# Editing a minibinder against a Lactobacillus lactose repressor

The binder covered a largely helical surface of the lactose phosphotransferase system repressor from Lactobacillus, where leucines and tyrosines lay among charged side chains and neighbouring loops. All structures and outcomes here were computed, and none was measured.

Target sequence: MYKDSRLQQIMNILNSVGKIKTSELATKIYVSQSTLRRDLVLLEKQNMISRKFGYVSLLGKANLEFPYSVREQENVKGKKYICEKAASFITNNMAVFLDSSSTTSFIPDYLFRKNKLVFITNGLLHAYKLSKLENVTLYTLGGHNPRSFGGTVGSDTIAQINNYNTNLAIVSFGSLLNDSVYITDKEQANFRLAMIANAKESLLLMDSSKFEQSDFIKASTLKIFKAIISDKKPPKDTIKYCNKHDIELIW

Starting binder, a 64-residue minibinder: MKRRRNPNESFYNPAEFLELQEFAFENGGSASGFLRFMLALDRELPEPISLEAVKRLILEYIRQ

Folding the sequences together gives this model.
Amino acid sequence: MYKDSRLQQIMNILNSVGKIKTSELATKIYVSQSTLRRDLVLLEKQNMISRKFGYVSLLGKANLEFPYSVREQENVKGKKYICEKAASFITNNMAVFLDSSSTTSFIPDYLFRKNKLVFITNGLLHAYKLSKLENVTLYTLGGHNPRSFGGTVGSDTIAQINNYNTNLAIVSFGSLLNDSVYITDKEQANFRLAMIANAKESLLLMDSSKFEQSDFIKASTLKIFKAIISDKKPPKDTIKYCNKHDIELIW
Amino acid sequence: MKRRRNPNESFYNPAEFLELQEFAFENGGSASGFLRFMLALDRELPEPISLEAVKRLILEYIRQ
Repeated sequence: MYKDSRLQQIMNILNSVGKIKTSELATKIYVSQSTLRRDLVLLEKQNMISRKFGYVSLLGKANLEFPYSVREQENVKGKKYICEKAASFITNNMAVFLDSSSTTSFIPDYLFRKNKLVFITNGLLHAYKLSKLENVTLYTLGGHNPRSFGGTVGSDTIAQINNYNTNLAIVSFGSLLNDSVYITDKEQANFRLAMIANAKESLLLMDSSKFEQSDFIKASTLKIFKAIISDKKPPKDTIKYCNKHDIELIW
Repeated sequence: MKRRRNPNESFYNPAEFLELQEFAFENGGSASGFLRFMLALDRELPEPISLEAVKRLILEYIRQ
């Protein structure tokens, strides 16, 4: 199959089904996994598709976000590594915003031997874990809780966030492409950006499966972060941007 | 099977917590109600109980 014909066939299938497993797509168009991967990289760089959790989907489709329970089970080892490294940025007496992402849900496991911490979070699992820690004063953020998310969102959540001034915000996003972070849902973007705006410094925790991808909401460039922490080496373009803007990269 | 843990560790791992969360929401529980229930459960029990037992307690809690 010629490359241009194959790319059009991929787009025709995605226009029909919205999203599909990468393995199923390879079968439908009769190509190897490696050939399909190269094609999908091209389409993703042109902002035509998104790849997450072994799926390929049209960029900008509503409700493309997978349930929290699925996301939480992906790359647990990598997320634990990321959270362990991120905990070194948390020092005694800090106030910290923690988002509701599955990637940041392991932060509470690495706070031993720290003292007099304050955490503010909208994550249910995050709050459950933090509440067990004697060294942590916990503030939970209220709001609307969509069933597919692990936390609360909405205008009430943002209003509460705007009442705090923290040393640090620890967040993740849905995807990273070149110099920018993306996410599928506006409310998910809005509370994370509010946390960042009300913190002195911010950390981006990005699982490597989310590199070289984009989503409907272009949330921000990377220059707002003090550091980016991942479980694998970031793509070359991301490294170049971070070096230019004095953003620390940890992998 | 639940591990014996120090008091600073959660009784239920993330997958277990999320299973209970989905069960609570399917039965009309709120996010804040579910969190308060899980915190009270951790405080009142000397060790974790089975997920099936927790689900029965969740139903009792929601009916109040």

In the starting model, two binder helices and the loop preceding them lay across the target's Leu124, Leu125 and Tyr128. The contact extended to the target's Tyr68, Ser69 and Glu72, its Lys132, and Asn145 in one of its loops. Each design below was made by editing the best design so far.

Design 1. S10L replaced a serine in the binder's leading loop that rested against the target's Tyr128. The model expected binding to rise. Leucine kept that contact and reached the target's Lys129, while the backbone of binder Tyr12 gained a hydrogen bond to Tyr128. Binder Pro14 and Leu39 lost contact with the target's Glu72 and Ser131, respectively. Leucine probably covered the aromatic ring and the lysine's hydrocarbon stem better than serine could. S10L was carried forward.

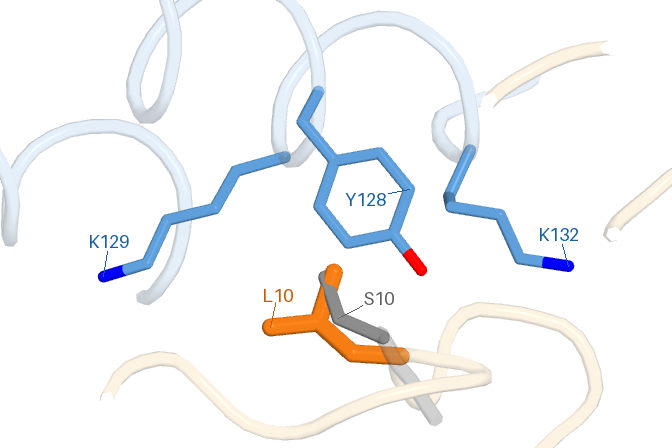
S10L, with the old side chain in gray, the new one in orange, and the target's Tyr128, Lys129 and Lys132 in blue. In every panel, a dashed line is a polar contact in that particular model; the text goes by what most predictions agree on, which may be fewer bonds.

Design 2. F17W/F25K changed two phenylalanines in the binder's first helix. Phe17 lay against the target's Leu124, Leu125 and Tyr128, and Phe25 against its Leu124 and Asn145. The variant was predicted to perform far worse than the best design so far. It could not be placed reliably on the target. Tryptophan may have been too bulky, or lysine a poor cover for a leucine.

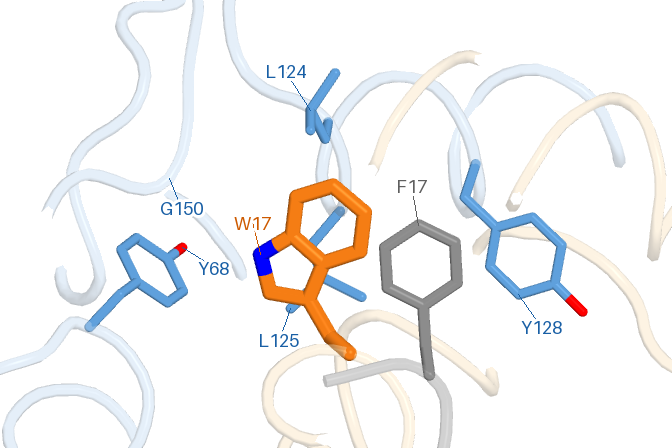
F17W laid onto the earlier pose, near the target's Leu124, Leu125 and Tyr128.

Design 3. N8R changed a binder loop asparagine that touched the target's Leu133. The variant's predicted grip was much looser than before. No dependable pose emerged. Repulsion between arginine and the target's nearby Lys132 was one possibility, but the lone original contact did not explain so large a loss.

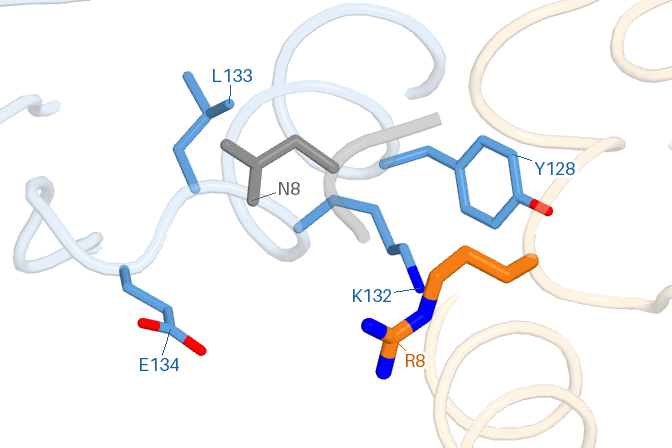
N8R laid onto the earlier pose, near the target's Lys132, Leu133 and Glu134.

Design 4. L18I/E26H altered the binder's first helix, where Leu18 met the target's Tyr68, Ser69 and Glu72, and Glu26 grazed its Arg147. Scoring suggested essentially unchanged binding in the model. Isoleucine kept the same partners, histidine made no lasting contact, and binder Leu35 gained the target's Thr140. Position 18 seemed to accept another aliphatic side chain of the same size. Neither edit was kept.

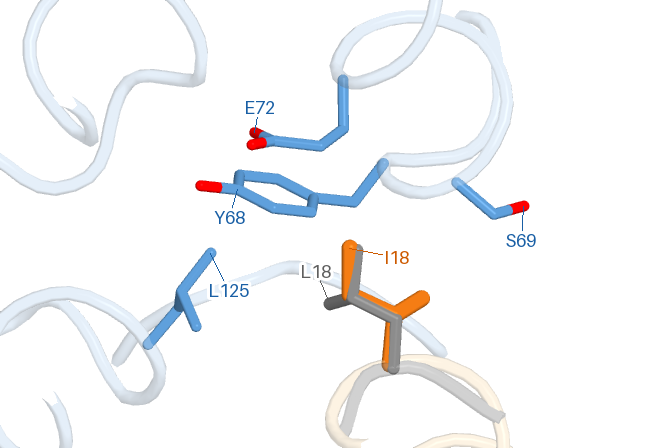
L18I beside the target's Tyr68, Ser69, Glu72 and Leu125.

Design 5. F11M/Q21K changed binder Phe11, a loop residue that brushed the target's Tyr128, and Gln21, which sat against its Leu124 from the first helix. Predicted binding was judged far worse than that of the best design so far. The model found no convincing arrangement. A charge beside the nonpolar leucine was a plausible cost, though the methionine could also have contributed.

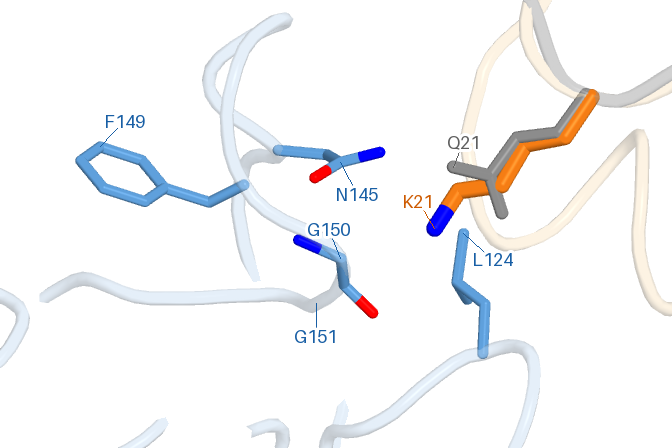
Q21K laid onto the earlier pose, near the target's Leu124, Phe149 and Gly150.

Design 6. Y12R/A31M replaced binder Tyr12, whose backbone hydrogen-bonded to the target's Tyr128, and Ala31, which met its Leu124 and Asn145 from the second helix. The model expected binding to fall sharply. The binder's position became uncertain. Methionine may have overfilled the alanine's space, or arginine may have disturbed the loop that presented the hydrogen bond.

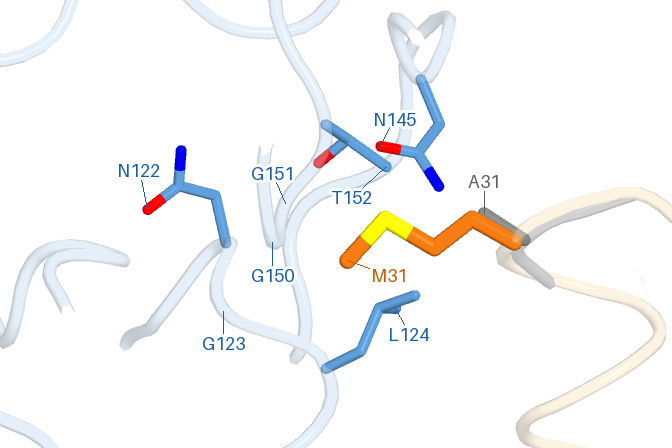
A31M laid onto the earlier pose, near the target's Leu124, Asn145 and Thr152.

Design 7. N8R/D42E changed binder Asn8, next to the target's Leu133, and Asp42 of the second helix, then only in slight contact with its Tyr128 and Lys132. The pair performed far worse in the prediction than the best design so far. No reliable complex formed. N8R alone had already done this, so the result said little about glutamate at position 42.

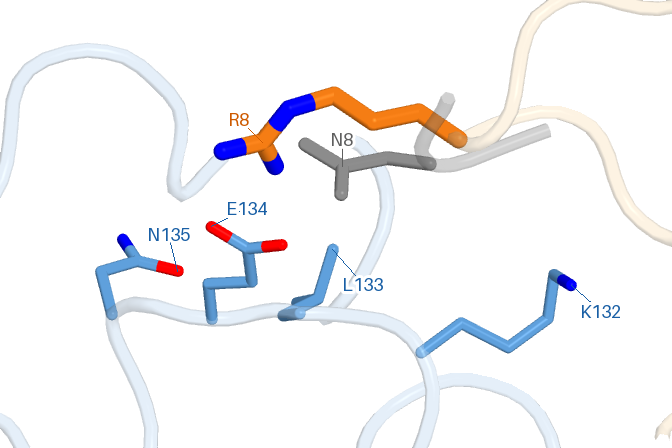
N8R near the target's Lys132, Leu133 and Glu134.

Design 8. F25N/A31E replaced two binder residues, one on each helix, that both touched the target's Leu124 and Asn145. The modelled grip was far looser than before. The binder had no trustworthy pose. Both edits put polar groups where nonpolar ones had covered the leucine, and burying such groups without partners probably cost too much.

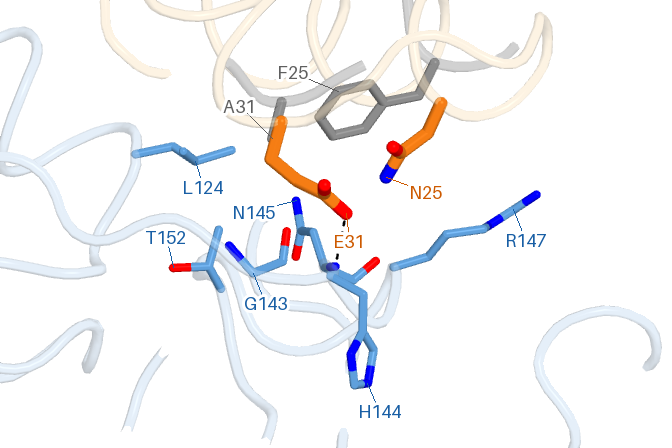
A31E and F25N near the target's Leu124, Asn145 and Arg147.

Design 9. F11L/P14D changed binder Phe11, at the fringe of the target's Tyr128, and Pro14, which touched its Leu125 from the first helix. Scoring suggested better binding in the model. Leu11 remained marginal. Asp14 kept the Leu125 contact and formed a salt bridge with the target's Lys129, despite lying near the like-charged Glu72. Binder Asn8 lost its hold on the target's Leu133. The salt bridge was the likeliest benefit, although neither edit was tested alone. Both were carried forward.

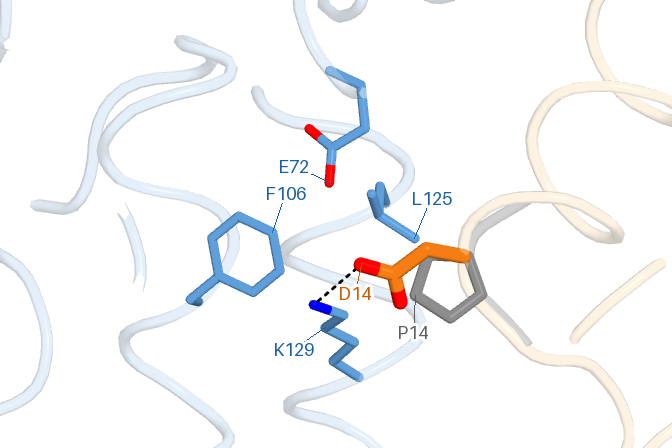
P14D near the target's Glu72, Leu125 and Lys129, with the old binder laid onto the new pose.

Design 10. D14F replaced the binder aspartate that touched the target's Leu125 and paired with its Lys129 close to Glu72. Against the best design so far, computed binding was judged far worse. The model could not settle on a pose. Phenylalanine removed the repulsion from Glu72 but could not form the salt bridge, suggesting that a small acid suited this spot better than a large ring.

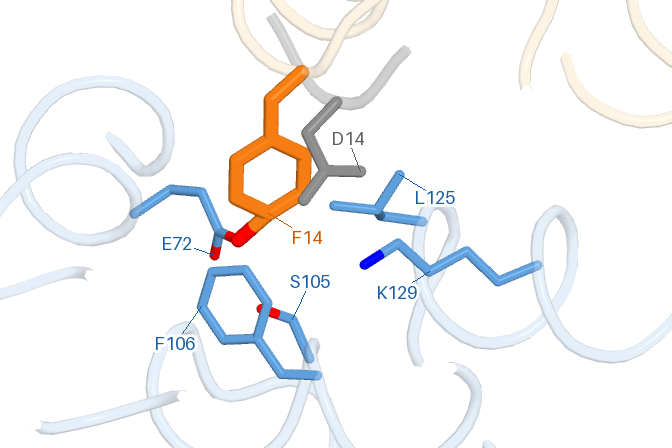
D14F near the target's Glu72, Phe106, Leu125 and Lys129.

Design 11. Q21K/A31F changed binder Gln21 and Ala31, which both touched the target's Leu124, with Ala31 also meeting its Asn145. The model expected a steep fall in binding. No credible placement was found. Lysine's charge or phenylalanine's bulk could each have spoiled the fit around the leucine.

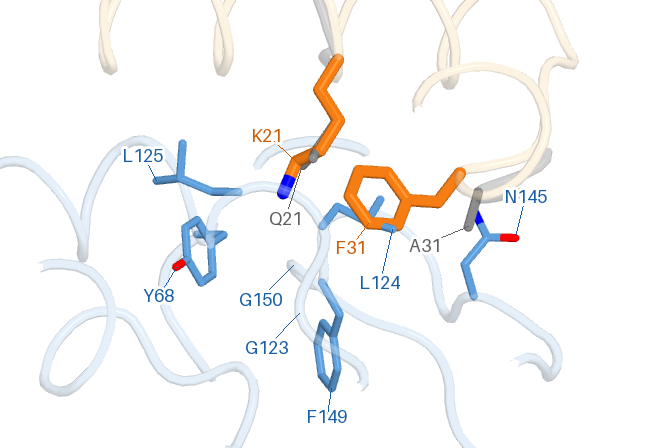
A31F and Q21K laid onto the earlier pose, near the target's Leu124, Asn145 and Gly150.

Design 12. N8L/A31Y replaced binder Asn8, now only skimming the target's Lys132 and Glu134, and Ala31, against its Leu124 and Asn145. The variant was predicted to perform much worse than the best design so far. Its pose was unreliable. Crowding at position 31 again seemed plausible, but position 8 had also proved sensitive.

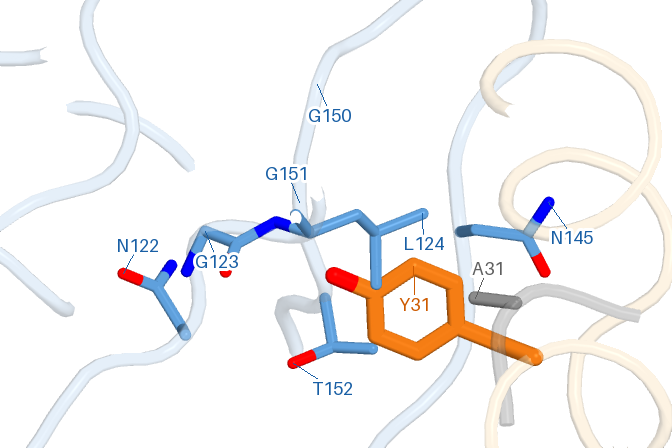
A31Y laid onto the earlier pose, near the target's Gly123, Leu124 and Asn145.

Design 13. L18F/E26V changed binder Leu18, against the target's Tyr68, Ser69 and Glu72, and Glu26, which had no persistent partner. The predicted grip was looser than before. Phe18 touched the target's Tyr68 and Leu125 but not Ser69 or Glu72, and binder Tyr12 lost its backbone hydrogen bond. Val26 made no lasting contact. The ring may have shifted the binder where isoleucine had fitted, though valine's weaker preference for helices could also have mattered.

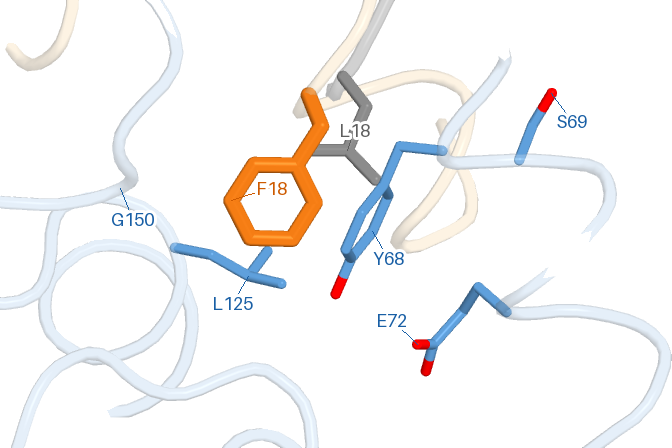
L18F near the target's Tyr68, Ser69, Glu72 and Leu125.

Design 14. Q21M/P48A replaced binder Gln21, on the target's Leu124, and Pro48, a loop residue with no regular target contact. Scoring pointed to better predicted binding. Methionine kept Leu124 and also reached the target's Gly150, while Ala48 remained without a partner. A flexible, nonpolar chain probably suited this patch better than an amide, although an indirect effect of P48A could not be excluded. Both edits were carried forward.

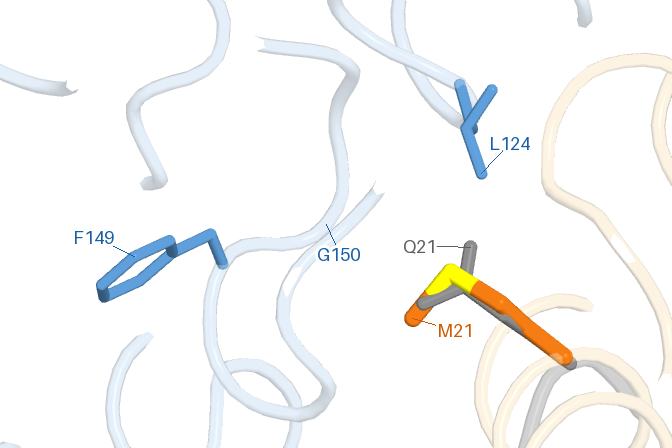
Q21M beside the target's Leu124, Phe149 and Gly150.

Design 15. P7I/L10Y edited the binder's leading loop, where Pro7 grazed the target's Lys132 and Leu10 now lay against its Tyr128, Lys129 and Lys132. Modelled binding was judged far worse than that of the best design so far. No well-defined complex emerged. Tyrosine may have been too large for leucine's niche, or losing proline may have loosened the loop.

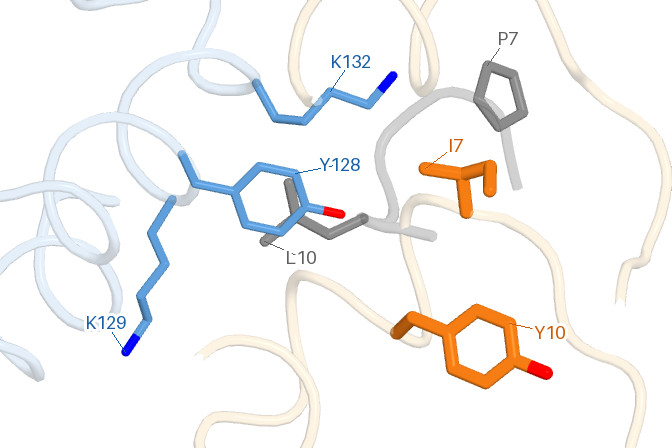
L10Y and P7I laid onto the earlier pose, near the target's Tyr128, Lys129 and Lys132.

Design 16. F17I/L39E changed binder Phe17, spanning the target's Leu124, Leu125 and Tyr128, and Leu39, which met Tyr128 from the second helix. The model expected binding to drop greatly. Ile17 missed Leu124, Glu39 made no stable contact, and binder Tyr12 lost its hydrogen bond. Binder Met21 traded the target's Gly150 for Leu125, and binder Glu26 gained a salt bridge with the target's Arg147. That new bridge apparently could not offset thinner nonpolar packing at the centre.

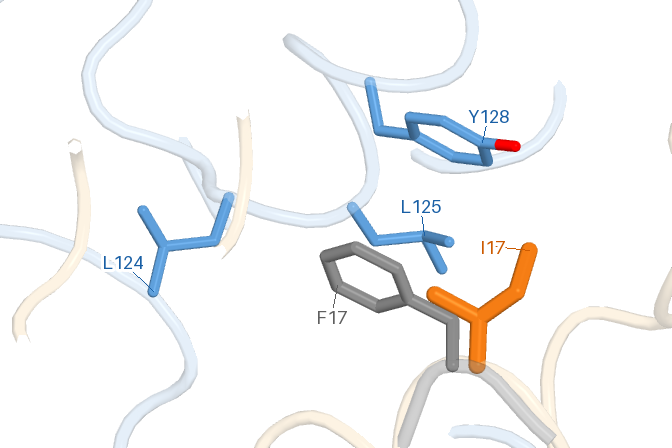
F17I beside the target's Leu124, Leu125 and Tyr128.

Design 17. A31L/D42E changed the binder's second helix, where Ala31 touched the target's Leu124 and Asn145 and Asp42 now formed a salt bridge with its Lys132. In the prediction, the variant performed far worse than the best design so far. It could not be positioned with confidence. Every larger residue at position 31 had now accompanied a large loss, suggesting limited room, but each had come with a second edit. Here, the longer glutamate might also have misaligned the salt bridge.

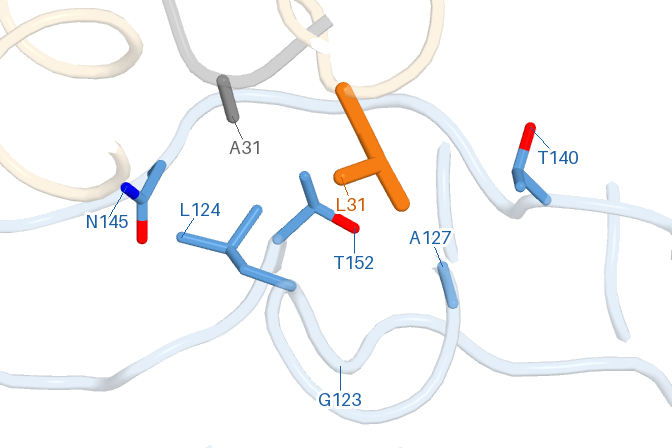
A31L near the target's Leu124, Ala127, Thr140 and Asn145.

Design 18. D14Y replaced the binder's Asp14, which sat by the target's Leu125 and Glu72 and bridged to its Lys129. The computed grip was far looser than before. Tyrosine hydrogen-bonded to the target's Tyr68 and touched its Glu72, Ser105 and Leu125, but the salt bridge was gone and binder Leu18 lost contact with Leu125. As with phenylalanine, the charge pair seemed worth more than anything a ring offered.

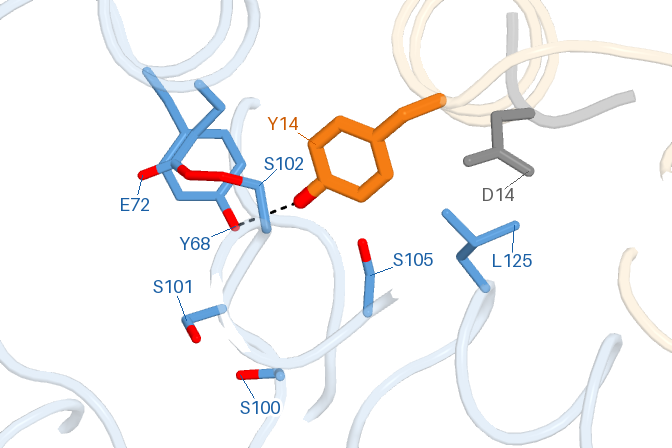
D14Y near the target's Tyr68, Glu72, Ser105 and Leu125.

Design 14 was the best overall, carrying S10L/F11L/P14D/Q21M/P48A. It was predicted to bind far better than the starting binder, with a confidently modelled interface.

Final sequence: MKRRRNPNELLYNDAEFLELMEFAFENGGSASGFLRFMLALDRELPEAISLEAVKRLILEYIRQ

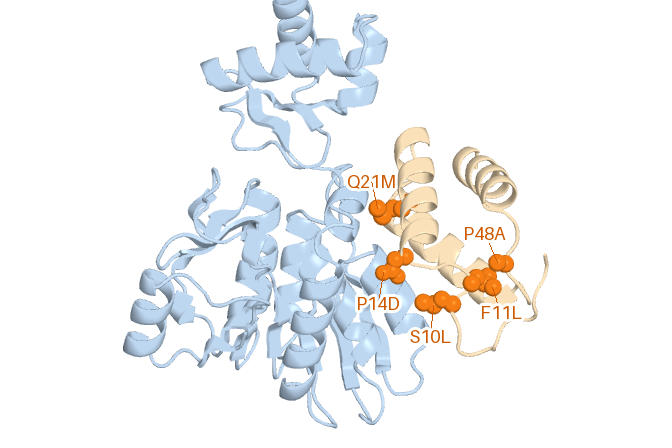
The final complex, with the target in pale blue, the binder in pale orange and the side chains that differ from the start as orange spheres.

The predictions favored close nonpolar cover of the target's Leu124, Leu125 and Tyr128. Binder Phe17 spanned this patch, Met21, Phe25 and a small Ala31 surrounded Leu124, and Leu35, Met38 and Leu39 lay against Tyr128. Leucine at binder position 10, the only gain traced to a single edit, covered Tyr128 and the neighbouring lysines, while the backbone of binder Tyr12 hydrogen-bonded to Tyr128. Leucine or isoleucine suited binder position 18, facing the target's Tyr68, Ser69 and Glu72.

At the rim, the favored design paired binder Asp14 and Asp42 with the target's Lys129 and Lys132, and binder Glu22 hydrogen-bonded to the target's Ser69. The predictions argued most directly against arginine at binder position 8 and phenylalanine or tyrosine at 14. Less certainly, because those edits came in pairs, they disfavored anything larger than alanine at 31, larger rings at 10, 17 or 18, isoleucine at 17, and charged or newly polar side chains at 21, 25 or 39.